# Substitutions in a nanobody against a Brevundimonas surface-adhesin E family protein

The target, a surface-adhesin E family protein from Brevundimonas: MHNLLVAILFGSFTSATLQTEPATPPPERLDDAGVSDWLDTYIEMEGWAVIAADGVAVALGSPDGVIVRADGDLQAQIRHEYYRPTTIGPFQTSSNLQTRVIDCEERRHRVISMTLFEGHNLHGQLASQNNDSASWTTPSEGSVAYRVMNRVCRAPSEGESLPLAR

The starting binder, a nanobody (VHH): QVQLQESGGGLVQAGGSLRLSCAASGYGFFMYDFGWYRQAPGKEREFVAAITRRGSTNYADSVKGRFTISRDNAKNTVYLQMNSLKPEDTAVYYCAAADGFLPGPVYWGQGTQVTVSS

Predicted starting complex, target first:
């Protein structure tokens, strides 16, 4: 019987299937101007607003992703873009997408869904976990999580909307 | 989160000019779009001008061509240059910051008085 193994099977196809995008460099400086330039250059912002940042990451919120739950808690989609690859569990990650439930009255939150990505802009999914019964935690004052909670819970002041430029 | 403080208001004759400043302190000036609003006695607060994080501008029709909003990211300051002032421009002027996450401004300054005499 004639079993012909072609050179294709002999070829390690790994190089053709292991294309990686160039690594996103970190901000040149971690001051406001450096982070702003980095955001403008590398981070895909359509549908997202920066709602918090620190020396490690920016946190982005999705305006369309805020839900008032039946119990009055808020549910929000929160995206983190890390300046440098960050270790979470066994993973090195540069971005993540979280669903958070926020109790604005008691000022606590819980993360009911998290997806980790190797690259920025939610590219290269590494892991995903859902836990609708996740425990409440109280974010430490000054943390990105604390600032995210403060922003999500803060209604706009009285007055008219800000007519944004084109 | 930021704190906003306006300055530069005062008394000016019609046809004159003033430059308002809005100094931002605290965290994250780069995250915000900014606007100027004004409120005259007995009237609702009204939009005057806005500037986005990236520098695009928008103006109320009543001030187009006379007022210019700008921002200096190195000084964390927003400006409103007001030229060809009219008595109708008399108001308390407020600086406001918005991030685009929820509608409308989230932080406001205390206001500065502008009075235009005829």
């Amino acid at each position: 019987m004639h079993n012909l193994l072609v050179a294709i099977l002999f070829g390690s196809f790994t190089s053709a299937t292991l294309q990686t995008e160039p690594a996103t460099p970190p901000p040149e400086r971690l001051d406001d101007a450096g982070v702003s330039d980095w955001l403008d250059t590398y981070i895909e912002m359509e549908g997202w607003a920066v709602i918090a940042a620190d020396g490690v990451a920016v946190a982005l919120g999705s305006p369309d992703g805020v839900i008032v739950r039946a119990d009055g808690d808020l549910q929000a989609q929160i995206r983190h873009e890390y300046y440098r690859p960050t270790t979470i569990g066994p993973f090195q990650t540069s971005s993540n997408l979280q669903t958070r439930v926020i109790d604005c009255e008691e000022r606590r939150h819980r993360v009911i869904s998290m997806t980790l990505f190797e690259g920025h802009n939610l590219h290269g999914q590494l892991a995903s976990q859902n836990n609708d019964s996740a425990s409440w935690t109280t974010p430490s004052e000054g943390s990105v999580a604390y600032r995210v909670m403060n922003r999500v819970c803060r209604a706009p002041s009285e007055g008219e909307s800000l007519p944004l430029a084109r | 989160q930021v704190q906003l403080q306006e300055s530069g208001g005062g008394l000016v004759q019609a046809g004159g000019s003033l430059r308002l400043s809005c100094a931002a302190s605290g965290y994250g000036f780069f995250m915000y779009d900014f606007g100027w609003y004004r409120q005259a006695p007995g009237k609702e607060r009204e939009f005057v001008a806005a500037i986005t994080r990236r520098g695009s501008t928008n103006y109320a029709d009543s001030v187009k061509g006379r007022f210019t909003i700008s921002r200096d990211n190195a000084k964390n300051t927003v400006y409103l240059q007001m030229n060809s002032l009219k008595p109708e421009d008399t108001a308390v002027y407020y600086c406001a910051a918005a991030d685009g996450f929820l509608p409308g401004p989230v932080y406001w300054g205390q206001g500065t008085q502008v009075t235009v005499s005829s």

Numbering runs sequentially along each chain and follows no antibody scheme. All structures and outcomes here come from computation, and none has been measured.

The site combines two target helices, one carrying D32 and D40 and the other R151 and R154, with the strands around target I51 and G61 and the target's C-terminal tail. In the starting model, CDR1 and CDR2 meet the acidic helix, and CDR1 also reaches a strand. CDR3 lies against the strands and the basic helix, while the tail runs past it onto the nanobody framework.

## 1. G100→F and V106→G

In CDR3, G100 only grazes target A49 and P63, while V106 rests on target R151 and R154 and makes a backbone hydrogen bond to the latter. The mutant ranks far worse than the starting design and has no reliable binding pose. A phenyl ring may not fit at 100, and glycine at 106 may loosen the loop.

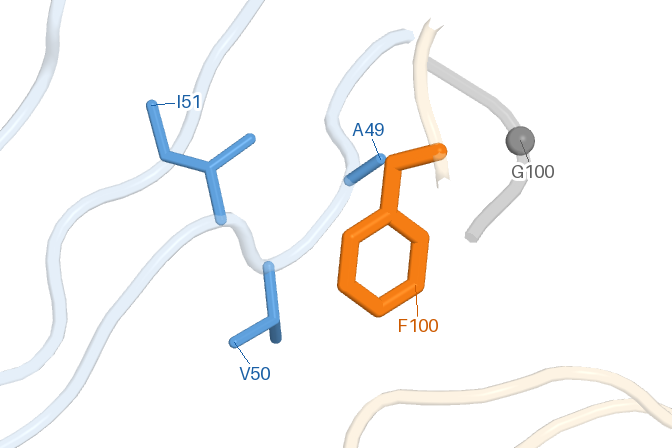
G100→F near target A49, V50 and I51, with the old side chain gray, the new one orange and target residues blue. Only one of the repeated predictions is pictured each time, with dashes for its possible hydrogen bonds; the text counts only contacts that most of the models share.

## 2. R53→K, R54→H and V106→Q

Both CDR2 arginines form salt bridges with target D40, and R53 also hydrogen-bonds to target S36. V106 sits on the basic helix. This mutant is expected to be a much weaker binder, and its placement is uncertain. Shorter lysine and mostly neutral histidine may pair less well with the aspartate, though the polar glutamine could also be responsible.

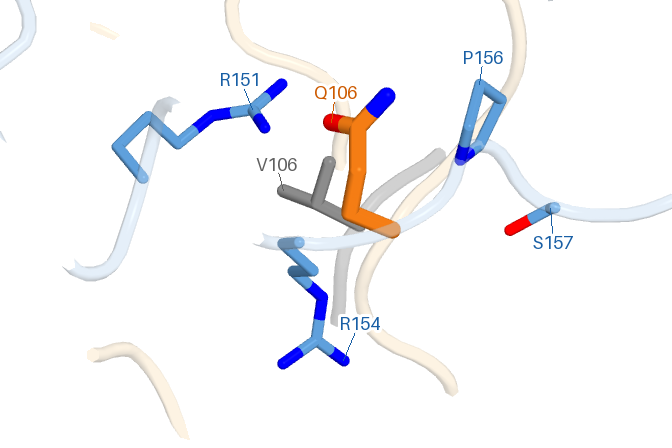
V106→Q beside target R151, R154, P156 and S157.

## 3. L102→R and Y107→R

In CDR3, L102 touches target P156 and Y107 lies against target R154. With both replaced, the design ranks far worse and yields no dependable complex. Arginine at 102 would trade a nonpolar contact for a charge near the basic helix, a plausible cost that this pair does not isolate.

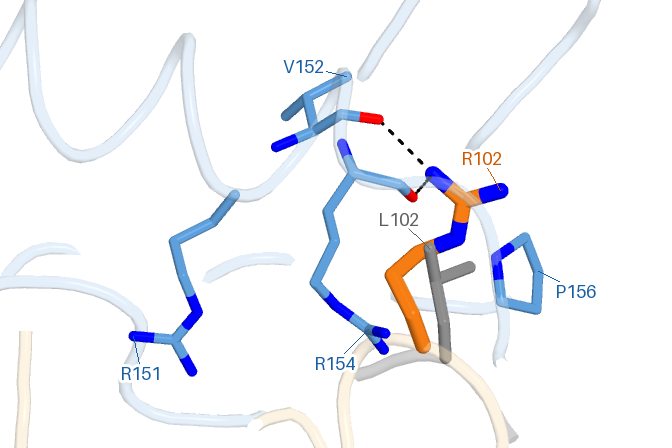
L102→R with target R151, V152, R154 and P156.

## 4. Y27→V and F101→R

Y27 in CDR1 hydrogen-bonds to the backbone of target A53 and D54 and leans on target R147. F101 sits in a pocket formed by target I51, G61, S62, P63, V66, R151 and V152. A much weaker binder is expected, with no trustworthy pose. Valine lacks the tyrosine's reach and hydroxyl, and arginine probably suits the largely nonpolar pocket poorly.

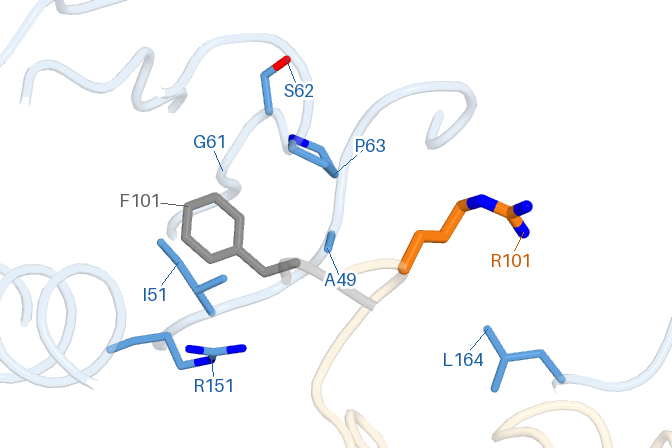
F101→R laid onto the earlier design's pose, near target I51, G61, P63 and R151.

## 5. Y27→I, R54→P and L102→R

One contact in each CDR is altered: Y27 by target A53, R54 on target D40 and L102 on target P156. The mutant ranks far worse and cannot be placed with confidence. Lost polar contacts, a proline constraining CDR2 and the charge at 102 are all possible causes.

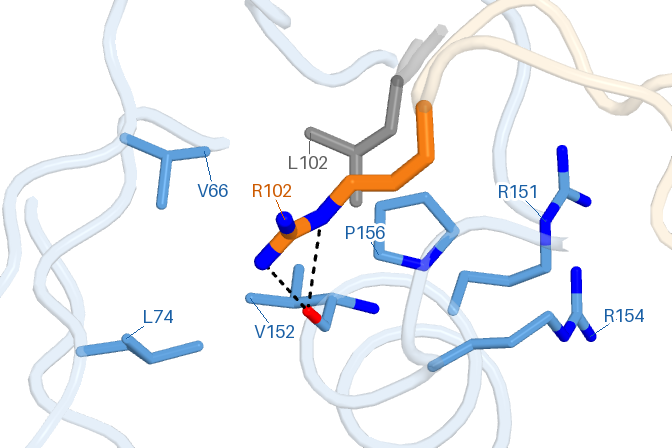
L102→R among target V66, L74, R151, V152, R154 and P156.

## 6. T52→R, G104→D and P105→Y

T52 in CDR2 has no lasting contact, and G104 brushes the tail. P105 shares a backbone hydrogen bond with target S157 and rests on target E160 and S161. The combination ranks worse.

The nanobody shifts, with Y105 lying along target R154 to S157 while R52 and D104 merely skim the tail. Some contacts appear elsewhere, but F30 leaves target L39, M31 leaves target A52, and framework Y37 loses its bond to target S161. The bulky tyrosine may drive the shift, and aspartate may be unwelcome near target E160.

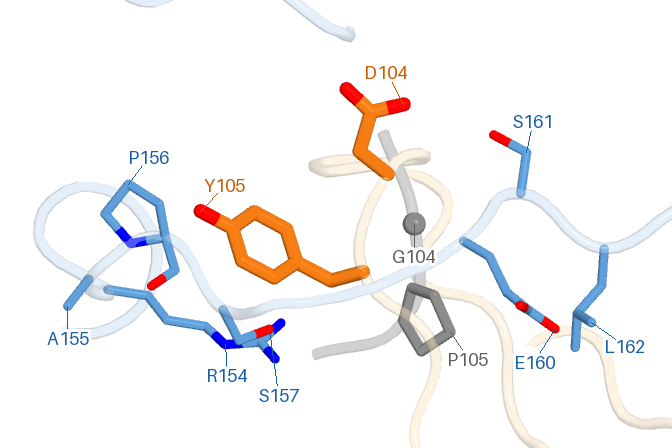
P105→Y and G104→D along target R154 to S157 and E160 to L162.

## 7. S56→R, L102→G and P105→E

S56 in CDR2 makes no steady contact, whereas L102 and P105 meet the tail at target P156 and S157. The result is expected to be a far weaker binder, and no clear pose emerges. Replacing both leucine and proline could leave CDR3 too flexible to hold its shape.

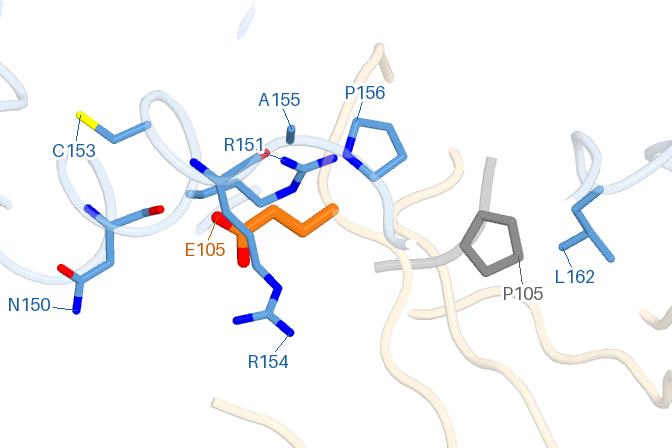
P105→E laid onto the earlier design's pose, near target R151, R154, P156 and L162.

## 8. N58→V, G100→I and F101→M

N58 in CDR2 hydrogen-bonds to the backbone of target P163, G100 lies by target A49, and F101 occupies its pocket. This mutant ranks far worse, without a credible pose. Valine cannot make a side-chain hydrogen bond, isoleucine may crowd the strand, and flexible methionine may fill the pocket less well than a ring.

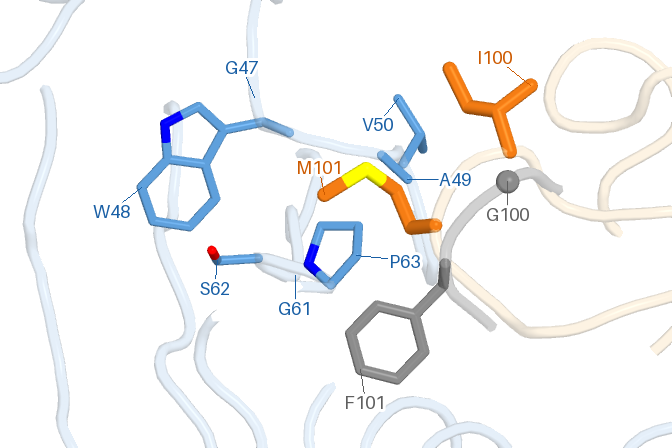
F101→M and G100→I laid onto the earlier design's pose, by target A49, V50, G61 and P63.

## 9. F34→S, G35→T and Y107→N

F34 and G35, at the end of CDR1, lightly touch target L162, and Y107 contacts target R154. The mutant is expected to be a weaker binder, and its position is unresolved. Such light contacts explain little, though F34 and G35 may help support the nanobody's own fold.

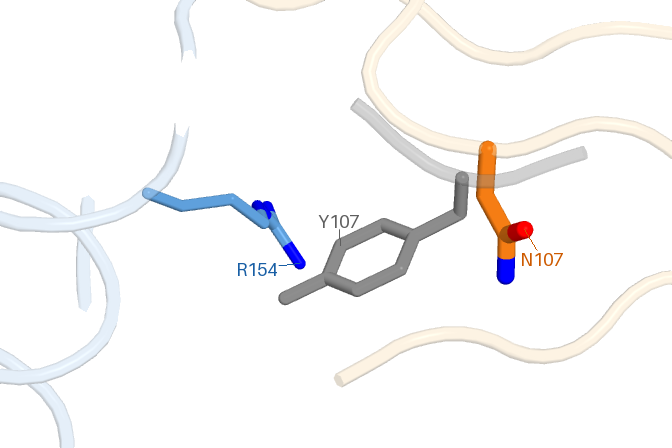
Y107→N beside target R154.

## 10. F29→L and Y107→F

F29 in CDR1 just reaches target D32, while Y107, on target R154, gives up only its hydroxyl. The pair ranks far worse and gives no reliable complex. The contacts do not account for so large a drop, but perhaps F29 shapes CDR1 from within.

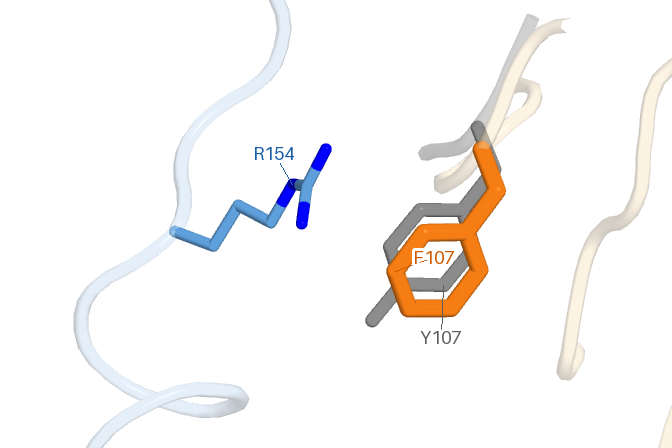
Y107→F beside target R154.

## 11. G28→R, M31→I and R54→K

In CDR1, G28 grazes target D32 and M31 rests on target V50 and A52. R54 forms its salt bridge with target D40. This mutant ranks better and becomes the best design so far, carrying all three substitutions forward.

R28 forms a salt bridge with target D32 and hydrogen-bonds to the backbone of target L30 and A53. I31 lies on target V50 and I51, while K54 still touches target D40 but without the salt bridge. Arginine complementing the acidic helix is an attractive explanation, although its effect is not separated from the others.

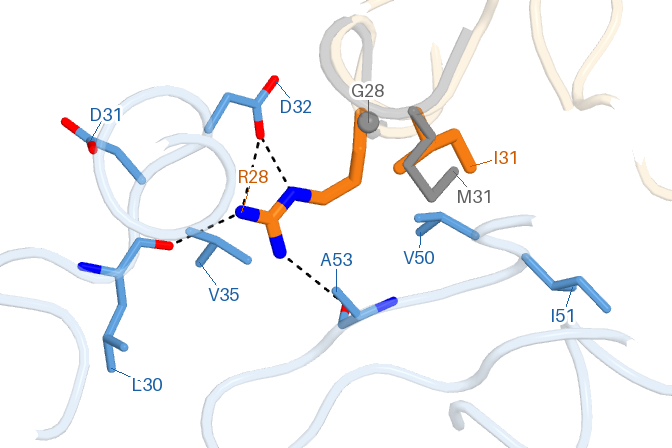
G28→R and M31→I with target L30, D32, V50, I51 and A53.

## 12. R28→H and F101→D

R28 now pairs with target D32, and F101 remains against target I51, V66 and V152. Relative to mutant 11, a much weaker binder is expected, and no pose is convincing. Burying a carboxylate among nonpolar groups is probably costly, and histidine is unlikely to preserve the salt bridge.

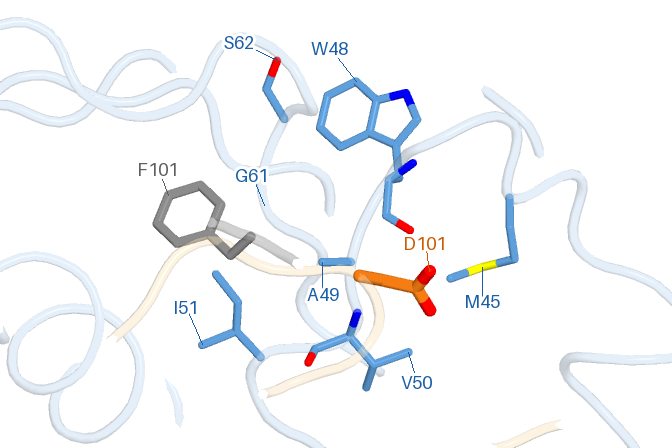
F101→D laid onto the earlier design's pose, near target A49, I51, G61 and S62.

## 13. R28→P and F101→L

The same two residues change, R28 on target D32 and F101 in the pocket. The mutant ranks worse than the best design so far. P28 only brushes the target, without the arginine's polar bonds. L101 still meets target I51 and R151 but misses target V66 and V152, which suggests that leucine has suitable chemistry but too little reach.

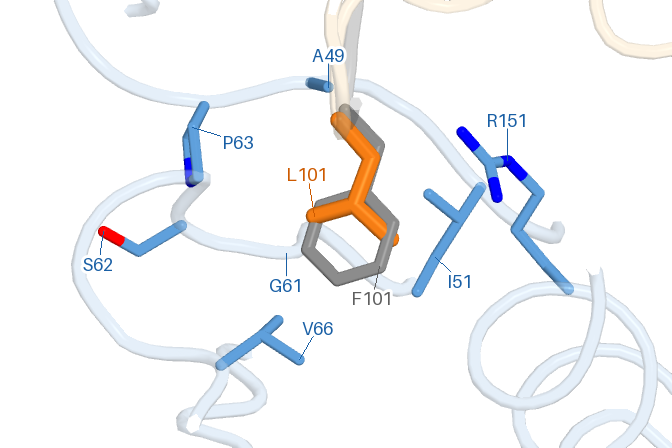
F101→L among target I51, G61, S62, P63, V66 and R151.

## 14. F30→M and Y107→Q

F30 in CDR1 covers target D32, V35, S36 and L39 on the acidic helix, and Y107 leans on target R154. The design ranks far worse and has no well-defined pose. Methionine may be a poor substitute for a broad ring on this helix face, though glutamine may contribute.

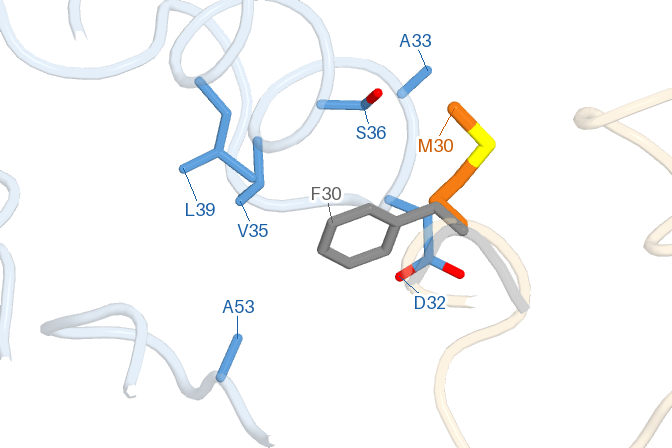
F30→M against target D32, V35, S36 and L39.

## 15. F30→L and I51→A

F30 lies on the acidic helix, while the binder's own I51, in CDR2, has no persistent target contact. This mutant is expected to be a far weaker binder, with its placement left uncertain. Leucine may cover too little of the helix, or alanine may leave a cavity inside the nanobody.

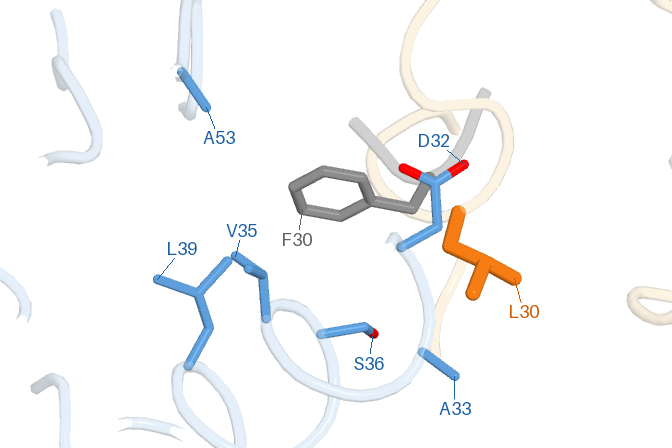
F30→L against target D32, V35, S36 and L39.

## 16. P105→V and Y107→R

In the best design so far, P105 makes a backbone hydrogen bond to target S157 and touches target S161 and L162. Y107 rests on target R154. The mutant ranks better, and both substitutions are kept.

V105 lies against target E160 and shares a backbone-to-backbone hydrogen bond with it, while R107 has no stable partner. Elsewhere F30 gains contact with target A53, as R28 loses its bond there. Valine has the backbone NH that proline lacks, which may help it pair with the tail. The tyrosine at 107 is evidently dispensable in this setting.

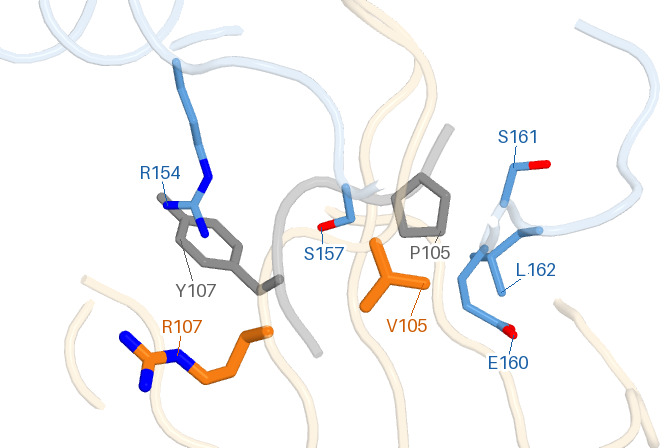
P105→V and Y107→R with target R154, S157, E160, S161 and L162.

## 17. Y27→A, R28→G and G100→R

Y27 contacts target A52, A53 and R147, R28 engages target L30 and D32, and G100 skims target A49, P63 and R166. Against mutant 16, this one ranks far worse and has no dependable pose. Trimming two CDR1 side chains probably removes an anchor, and arginine may not fit at 100.

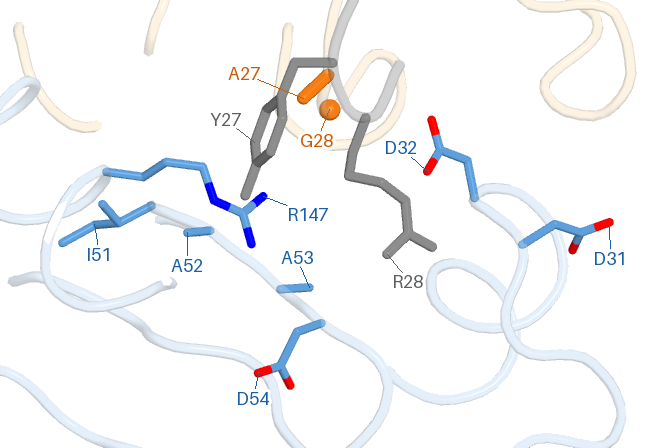
R28→G and Y27→A near target D32, A52, A53, D54 and R147.

## 18. P103→R and G104→R

In CDR3, P103 lightly touches target P156 and S157, and G104 grazes target S157, E160 and S161. The mutant is expected to be a stronger binder than mutant 16, so both substitutions stay.

R103 rests on target P63, forms a salt bridge with target D64 and makes a backbone hydrogen bond to target S161. R104 hydrogen-bonds to the backbone of target R154 and S157 and lies along target S157 to G159. These interactions seem to outweigh any repulsion between R104 and nearby target R154.

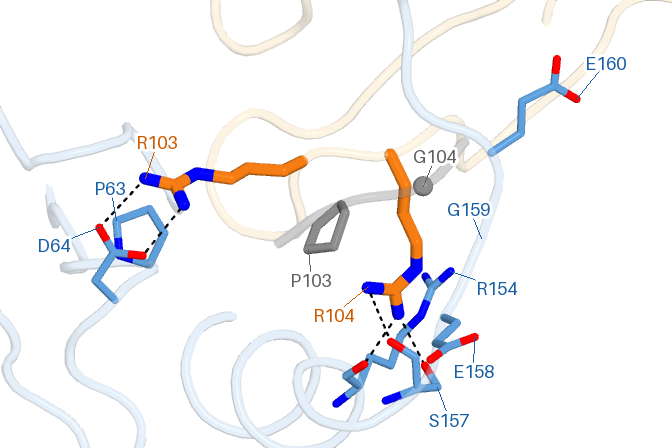
G104→R and P103→R with target P63, D64, R154 and S157 to E160.

## The best design and what the target wants

Mutant 18 is the best design overall, combining G28→R, M31→I, R54→K, P103→R, G104→R, P105→V and Y107→R. It ranks far better than the start, and its interface is predicted with confidence.

Its sequence: QVQLQESGGGLVQAGGSLRLSCAASGYRFFIYDFGWYRQAPGKEREFVAAITRKGSTNYADSVKGRFTISRDNAKNTVYLQMNSLKPEDTAVYYCAAADGFLRRVVRWGQGTQVTVSS

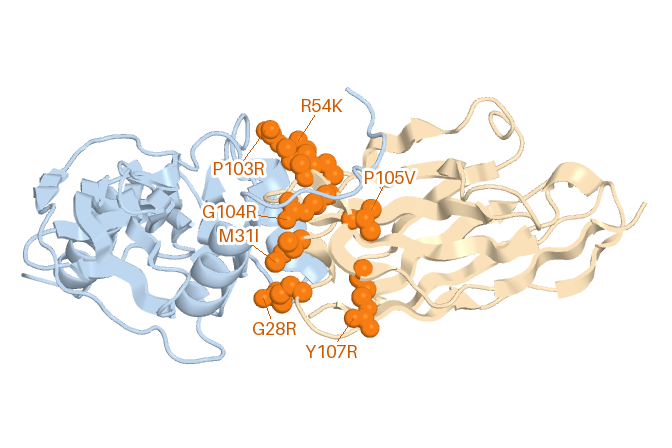
The whole final complex, with the target pale blue, the binder pale orange and side chains that differ from the start as orange spheres.

Every mutant changes several residues, so preferences at single positions are inferences. The predictions favor keeping three aromatic anchors: F101 in the pocket between the strands and the basic helix, F30 on the acidic helix, and Y27 by target A53 and R147. D99 pairs with target R151, and L102 lies on the same helix. Y37, F47, N58 and A98 hold the tail around target L162 and P163.

Around this core, the predictions favor basic side chains that can reach acidic groups or backbone. R28 meets target D32, R53 and K54 meet target D40, R103 meets target D64, and R104 bonds to the start of the tail. Branched nonpolar residues appear to suit 31, against target V50, and 105, against the tail.

Positive charge does not suit every position, since mutants with arginine at 100, 101 or 102 all rank far worse. The predictions argue against bulk at 100, charge or a smaller side chain at 101, losing the rings at 27 and 30, and replacing R28 or L102. The improved designs keep the aromatic anchors and gain their new salt bridges from loop positions that at first only skim the target.